The starting design is a nanobody that lies across a helix of its target, a TNase-like domain-containing protein from Sphingomonadaceae. Every structure and binding outcome here is a prediction, with no experiment behind it.

Target: MPSTKSPHERAMVANADDILNANFALCDGPVRNNCVVDGDTIWFEGRKIRIADINTPETHEAQCEQERELGVKAKMRLLALLNMGNFSLKNIDRDTDQYDRDLRIIIRGGDSIGEKLVDEGLAEKWQGYRRSWC

Starting nanobody, numbered sequentially: QVQLQESGGGSVQPGGSLTLSCAASGYTSDNYIFGWFRQAPGKENEGVAAIILRRNVKTYADSVKGRFTISRDNAKDTVYLRMNSLKPEDTAIYYCASFEITGNAAVSELYWGQGTQVTVSS

The predicted pose of the binder on its target:
Amino acid sequence: MPSTKSPHERAMVANADDILNANFALCDGPVRNNCVVDGDTIWFEGRKIRIADINTPETHEAQCEQERELGVKAKMRLLALLNMGNFSLKNIDRDTDQYDRDLRIIIRGGDSIGEKLVDEGLAEKWQGYRRSWC
Amino acid sequence: QVQLQESGGGSVQPGGSLTLSCAASGYTSDNYIFGWFRQAPGKENEGVAAIILRRNVKTYADSVKGRFTISRDNAKDTVYLRMNSLKPEDTAIYYCASFEITGNAAVSELYWGQGTQVTVSS
């Protein structure tokens, strides 16, 4: 059996490959070093990173209250996950997007943090289109 | 069901201090995120600080780092926001919010308190 545990809260435990860490904040000023913009966008070591394997609900530009509240949960959950321990960044085939954001998958213990947000209902896997959260 | 009640708001002069309290009830585990948010007149609601209860992991907005401290009193089921070196820009209604970290967050409701006013003016 690959898993015997409830999905209630699976721990993401760092391994030896996970060497990155920072104290992440909520982004709210002009200085952007290590902070979370929303559930799929962060600043890390002064570089803007788009988490390439997911989309999350918007907060600032949400189309309805349901989307905004889901976006708040996704942002806060990502912030919590990043501050819980070490992680690593996985490149994809394309290094940056048209907005000059680094495209990375965030890994802990061999598993994607983005996919954990998907499993928790706070994100969807990137499929080339954006769902409605309303 | 989780219920949240903020207190401790008020008026202070720039440079002053306040401590906000969020009395929480109805949560059945320590697997919650509690956060403080604020909304100033004419502005969108913004995150200020958060704590993950189980792991005591604390986070802050950049604009409040070094001035604000989030903490928890397990004995009283209360989350605090100690605010020092207050500035007029900190004037806002402050809300406590919480949700459970679960394997199905789509069913985890985001609970909000009623808010408490903080006014910083000379």

The binder's Ile33, Phe37, Phe99 and Leu110 cover the target helix between Glu69 and Arg77. CDR2 rests farther along, near target Ala80 and Met84, while the CDR3 backbone hydrogen-bonds to target Lys73 and Glu120.

## Design 1: G103N, L110T

In CDR3, Gly103 only grazes the target, whereas Leu110 lies against target Glu69, Val72 and Lys73. The variant is predicted to engage the target far less strongly than the starting baseline. No reliable pose emerges. Small, polar threonine may cover the helix poorly, though either mutation could be responsible.

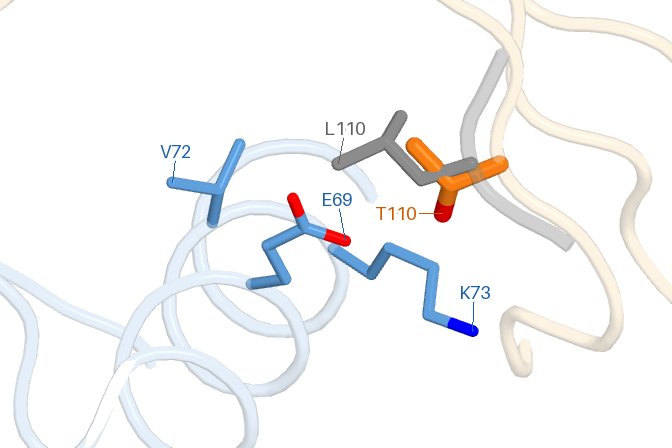
L110T overlaid on the baseline pose, with the old side chain gray, the new one orange, and target Glu69, Val72 and Lys73 blue. Here and below, any dashes link polar atoms that lie close in one sampled model; the description keeps to bonds found in a majority of the models.

## Design 2: I52L, N56G

In CDR2, Ile52 touches target Ala80 and Met84, and Asn56 has no steady partner. The model estimates that the pair boosts binding, so it becomes the baseline. Leu52 keeps the Met84 contact, but CDR3 loses its backbone bonds to target Glu120. The contacts do not explain the gain.

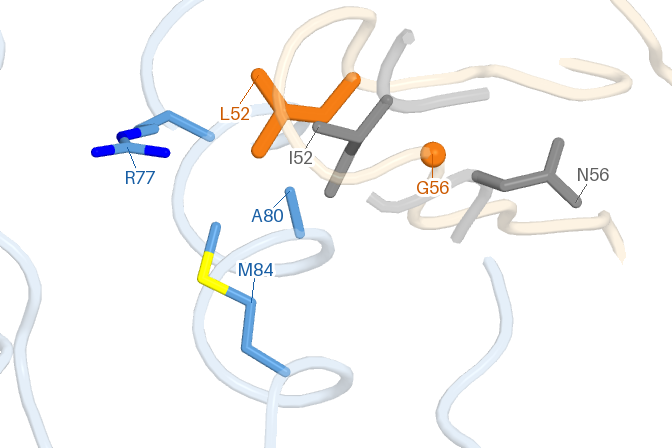
I52L and N56G with target Arg77, Ala80 and Met84.

## Design 3: T59L, A105G, S108P

Thr59 in CDR2 rests on target Leu79, while the backbones of Ala105 and Ser108 in CDR3 bond to target Lys73. Next to the baseline, the variant is expected to bind far worse. Leu59 adds contact with target Ala80 and Asn83, but binder Ile33 and Leu110 lose target Met76 and Val72, respectively. A reshaped CDR3 may loosen the central packing.

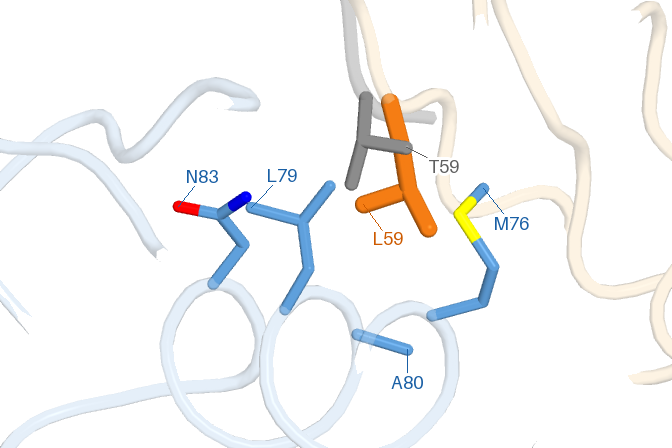
T59L with target Leu79, Ala80 and Asn83.

## Design 4: S29T, S108W

Ser29 in CDR1 makes no lasting contact, and binder Ser108 holds target Lys73 through its backbone. The computed classification is strongly affinity-reducing. The model finds no convincing placement, perhaps because tryptophan is too bulky for this part of CDR3.

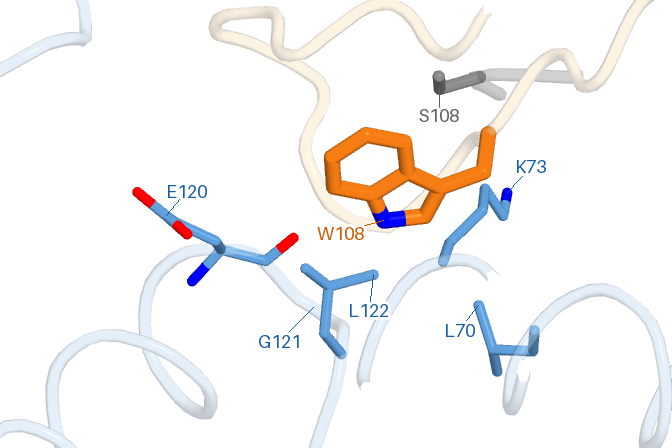
S108W overlaid on the baseline pose, with target Leu70, Lys73 and Leu122.

## Design 5: S29Y, D30N, I33L

Of these CDR1 residues, only Ile33 sits firmly on the target, against Met76 and Arg77. In the model, the variant engages the target far less strongly than the baseline. Its pose is uncertain. Isoleucine's branching may suit the helix, but that mutation is not isolated.

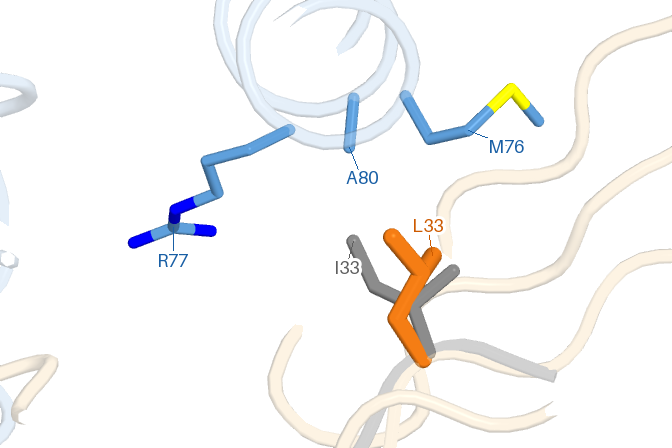
I33L overlaid on the baseline pose, with target Met76, Arg77 and Ala80.

## Design 6: G103R, A106G, V107D

In CDR3, Gly103 brushes target residues 119 to 121, while Ala106 and Val107 lack steady contacts. The model estimates that the mutations boost binding, and all three are carried forward.

The Gly106 backbone now bonds to target Lys73 and Glu120. Binder Ala105 regains its bond to Glu120 and its packing against target Leu122, and framework Trp112 bonds to target Glu69. Glycine's flexibility plausibly lets the loop settle. Arg103 and Asp107 touch only lightly, though they may complement nearby charges.

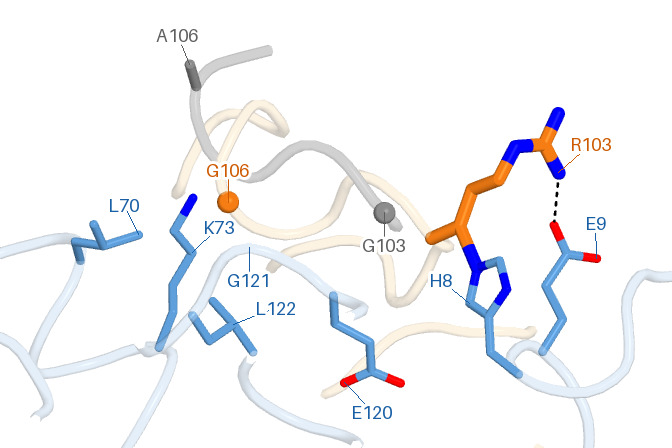
G103R and A106G with target Glu9, Lys73 and Glu120.

## Design 7: R103Y, G106I

Binder Arg103 skims a partly acidic surface, and Gly106 bonds to target Lys73 and Glu120. Next to the baseline, the variant is predicted to bind worse. Tyr103 remains peripheral, while Ile106 loses both bonds, suggesting that a branched side chain hinders the backbone's approach.

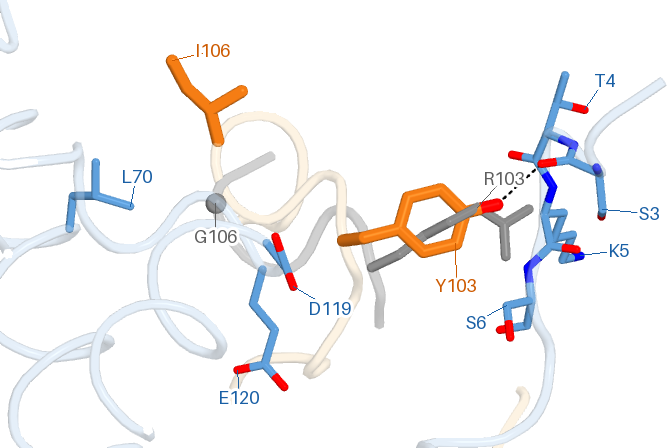
R103Y and G106I with target Ser6, Asp119 and Glu120.

## Design 8: G56N, G106P

Binder Gly56 has no steady partner, whereas Gly106 ties CDR3 to target Lys73 and Glu120. The prediction classes this mutant as strongly affinity-reducing. Pro106 makes neither bond, and binder Trp112 and Val57 lose target Glu69 and Asn83, respectively. Proline's rigid ring and missing amide hydrogen are likely causes, though Asn56 may contribute.

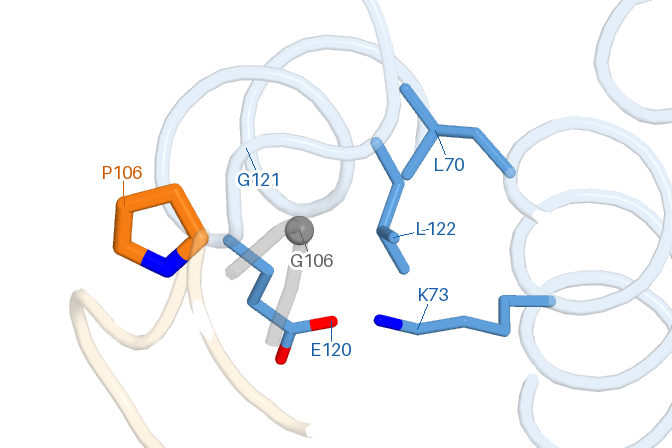
G106P with target Lys73, Glu120 and Gly121.

## Design 9: T28I, R54S

Neither Thr28 in CDR1 nor Arg54 in CDR2 touches the target consistently. The variant is predicted to engage it more strongly than the baseline, which it replaces. Ile28 stays out of contact, while Ser54 hydrogen-bonds to target Glu9. That makes the short hydroxyl side chain the likelier contributor, although it is not tested alone.

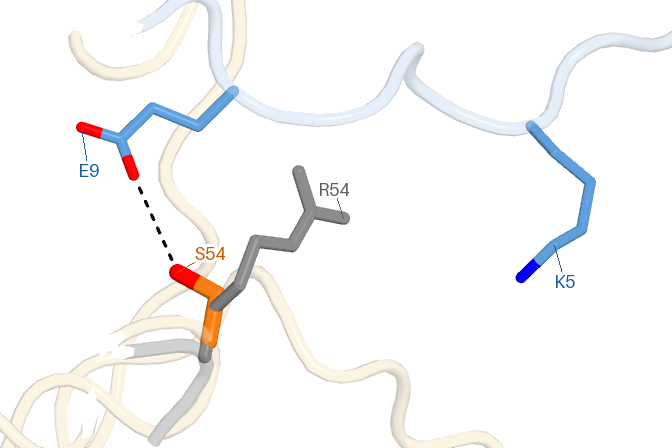
R54S with target Lys5 and Glu9.

## Design 10: N104G, L110V

Binder Asn104 grazes target Glu120, and Leu110 spans target Glu69, Val72 and Lys73. The model estimates that these mutations greatly diminish binding. Gly104 keeps the light contact, but Val110 no longer reaches Val72. Hydrophobicity without sufficient length may be inadequate here.

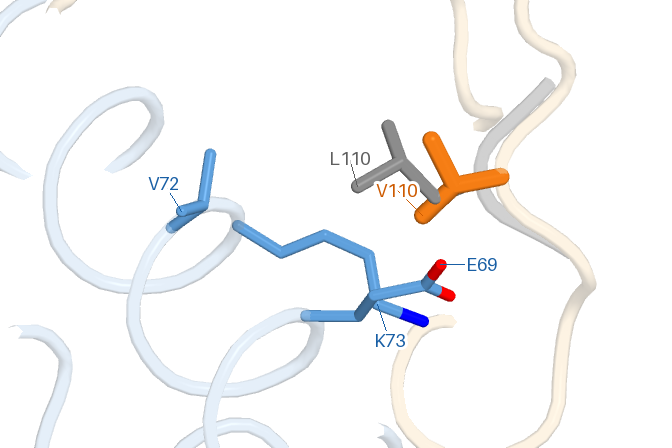
L110V with target Glu69, Val72 and Lys73.

## Design 11: F99L, T102I

In CDR3, Phe99 lies on target Lys73 and Met76, and Thr102 just reaches target Glu120. Compared with the baseline, the variant is expected to bind far worse. Leu99 keeps both partners and adds target Arg77, but the pose shifts and binder Val57 leaves target Ala80 and Met84. The flat aromatic ring may help position the whole binder.

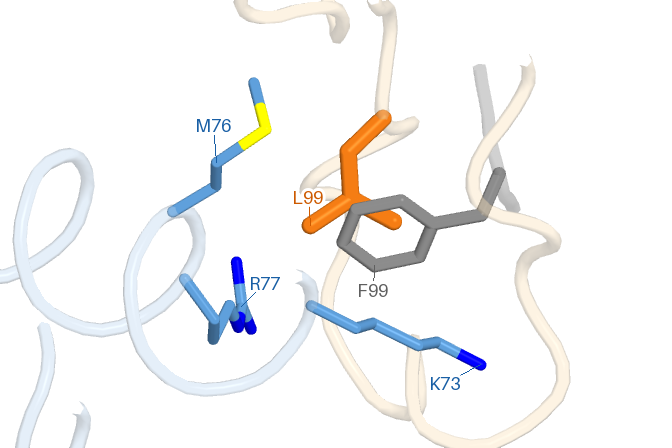
F99L with target Lys73, Met76 and Arg77.

## Design 12: L52Y, R55Y, D107E

Binder Leu52 rests on target Ala80, Arg55 skims target residues 9 to 11 and Met84, and Asp107 grazes target Lys73. The computed classification is roughly affinity-neutral, and the baseline stays. Both tyrosines pack against Met84, and Tyr52 bonds to target Glu9. This edge seems to accept aromatic rings without clearly profiting from them.

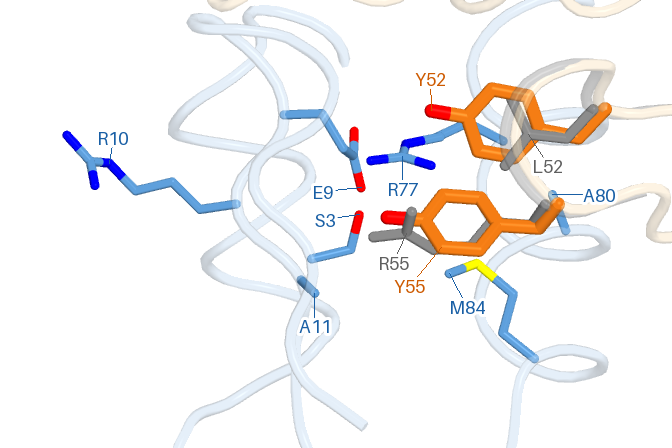
L52Y and R55Y with target Glu9, Ala80 and Met84.

## Design 13: L52R, R103G, G106A

Binder Leu52 touches target Ala80, Arg103 is peripheral, and Gly106 bonds to target Lys73 and Glu120. The modelled variant engages the target far less strongly than the baseline. Ala106 retains both bonds. Arg52 forms a salt bridge with target Glu9 but approaches target Arg77, and binder Ile33 and Val57 lose helix contacts. Repulsion may outweigh the bridge, although the CDR3 mutations could also matter.

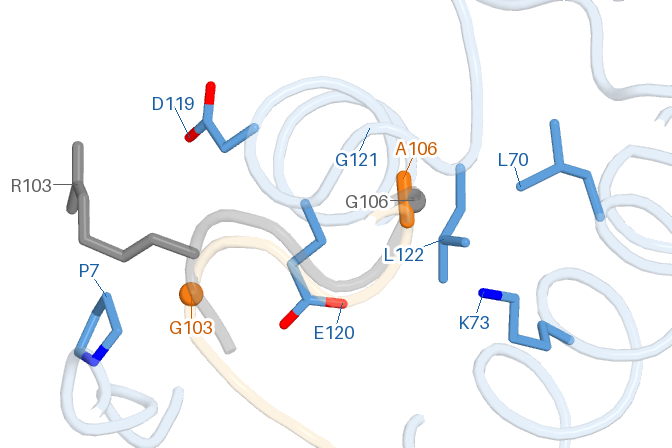
G106A and R103G with target Lys73, Asp119 and Glu120.

## Design 14: K58R, F99D

Lys58 in CDR2 brushes target Asn83, while binder Phe99 covers target Lys73 and Met76. By the model's estimate, the pair sharply diminishes binding. No dependable pose results. Aspartate would probably put a poorly solvated charge against methionine where a ring used to pack.

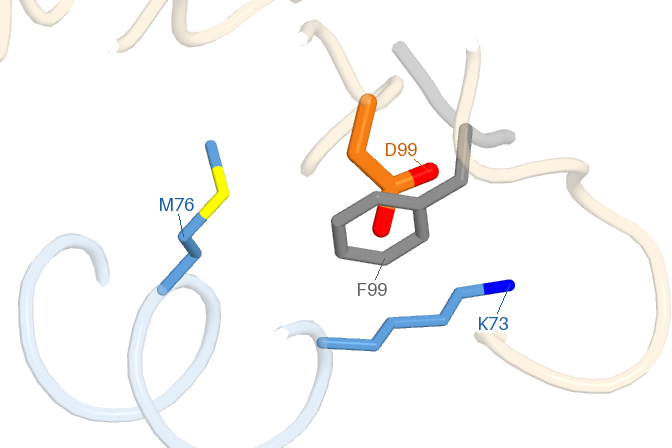
F99D with target Lys73 and Met76.

## Design 15: Y27F, I33A, L110Y

Tyr27 in CDR1 has no steady contact, while binder Ile33 and Leu110 both lie on the target helix. Next to the baseline, the variant is predicted to bind far worse. It cannot be placed reliably. Alanine may leave a gap over target Met76, and tyrosine may crowd target Val72.

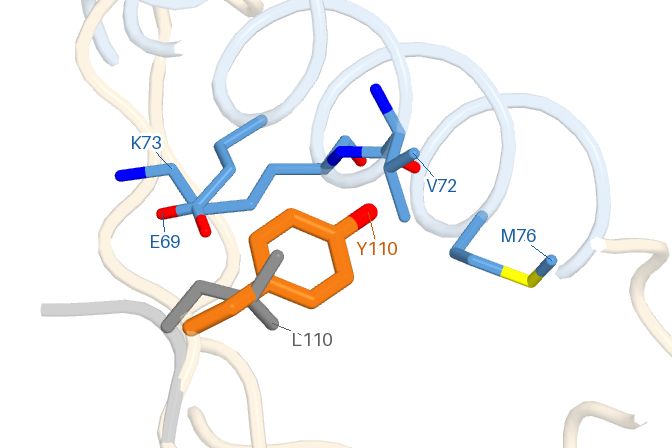
L110Y overlaid on the baseline pose, with target Glu69, Val72 and Lys73.

## Design 16: F99V, G106D

Binder Phe99 covers target Met76 and Lys73, and Gly106 bonds to target Lys73 and Glu120. The mutant's predicted class is strongly affinity-reducing. Without a trustworthy pose, the reasons are tentative: valine offers less packing surface, and aspartate may repel Glu120.

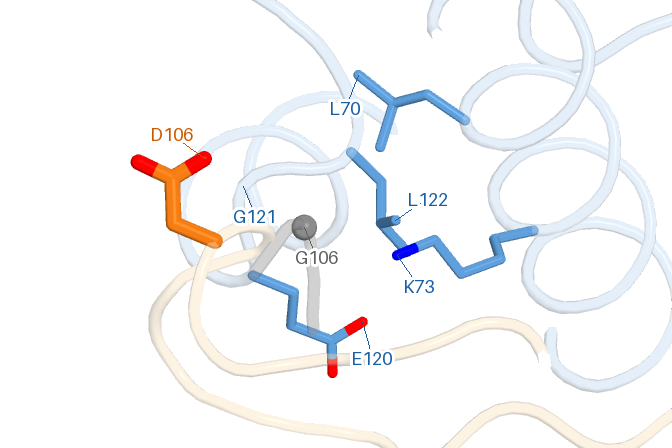
G106D overlaid on the baseline pose, with target Lys73 and Glu120.

## What the target wants

Design 9 is the best overall, with far better predicted binding than the start and a confidently modelled interface. It carries T28I, I52L, R54S, N56G, G103R, A106G and V107D.

Final nanobody: QVQLQESGGGSVQPGGSLTLSCAASGYISDNYIFGWFRQAPGKENEGVAAILLSRGVKTYADSVKGRFTISRDNAKDTVYLRMNSLKPEDTAIYYCASFEITRNAGDSELYWGQGTQVTVSS

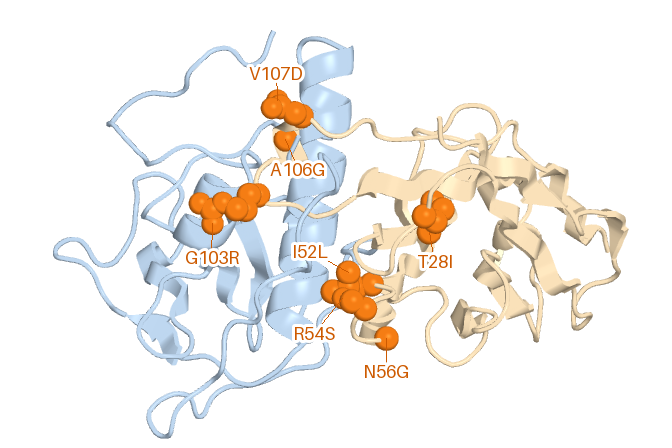
The final complex, with the target pale blue, the binder pale orange and side chains that differ from the start as orange spheres.

The predictions favor a closely fitted hydrophobic cover for the target helix: Ile33, Phe37, Phe99 and Leu110, extended by Leu52, Val57 and Thr59. Every design altering binder position 33, 99 or 110 fares far worse, even with conservative replacements, although each also carries other mutations.

They also favor a small residue at binder position 106, with the CDR3 backbone free to bond to target Lys73 and Glu120. Around this core, binder Ser54 and Trp112 hydrogen-bond to target Glu9 and Glu69, and framework Tyr60 and Ser63 to target Leu26 and Asp28.

Binder positions 52 and 55 appear to tolerate tyrosine. The predictions argue against bulk or proline at 106 and 108, negative charge at 99 or 106, and positive charge at 52. Added peripheral contacts do not appear to repay lost packing on the helix.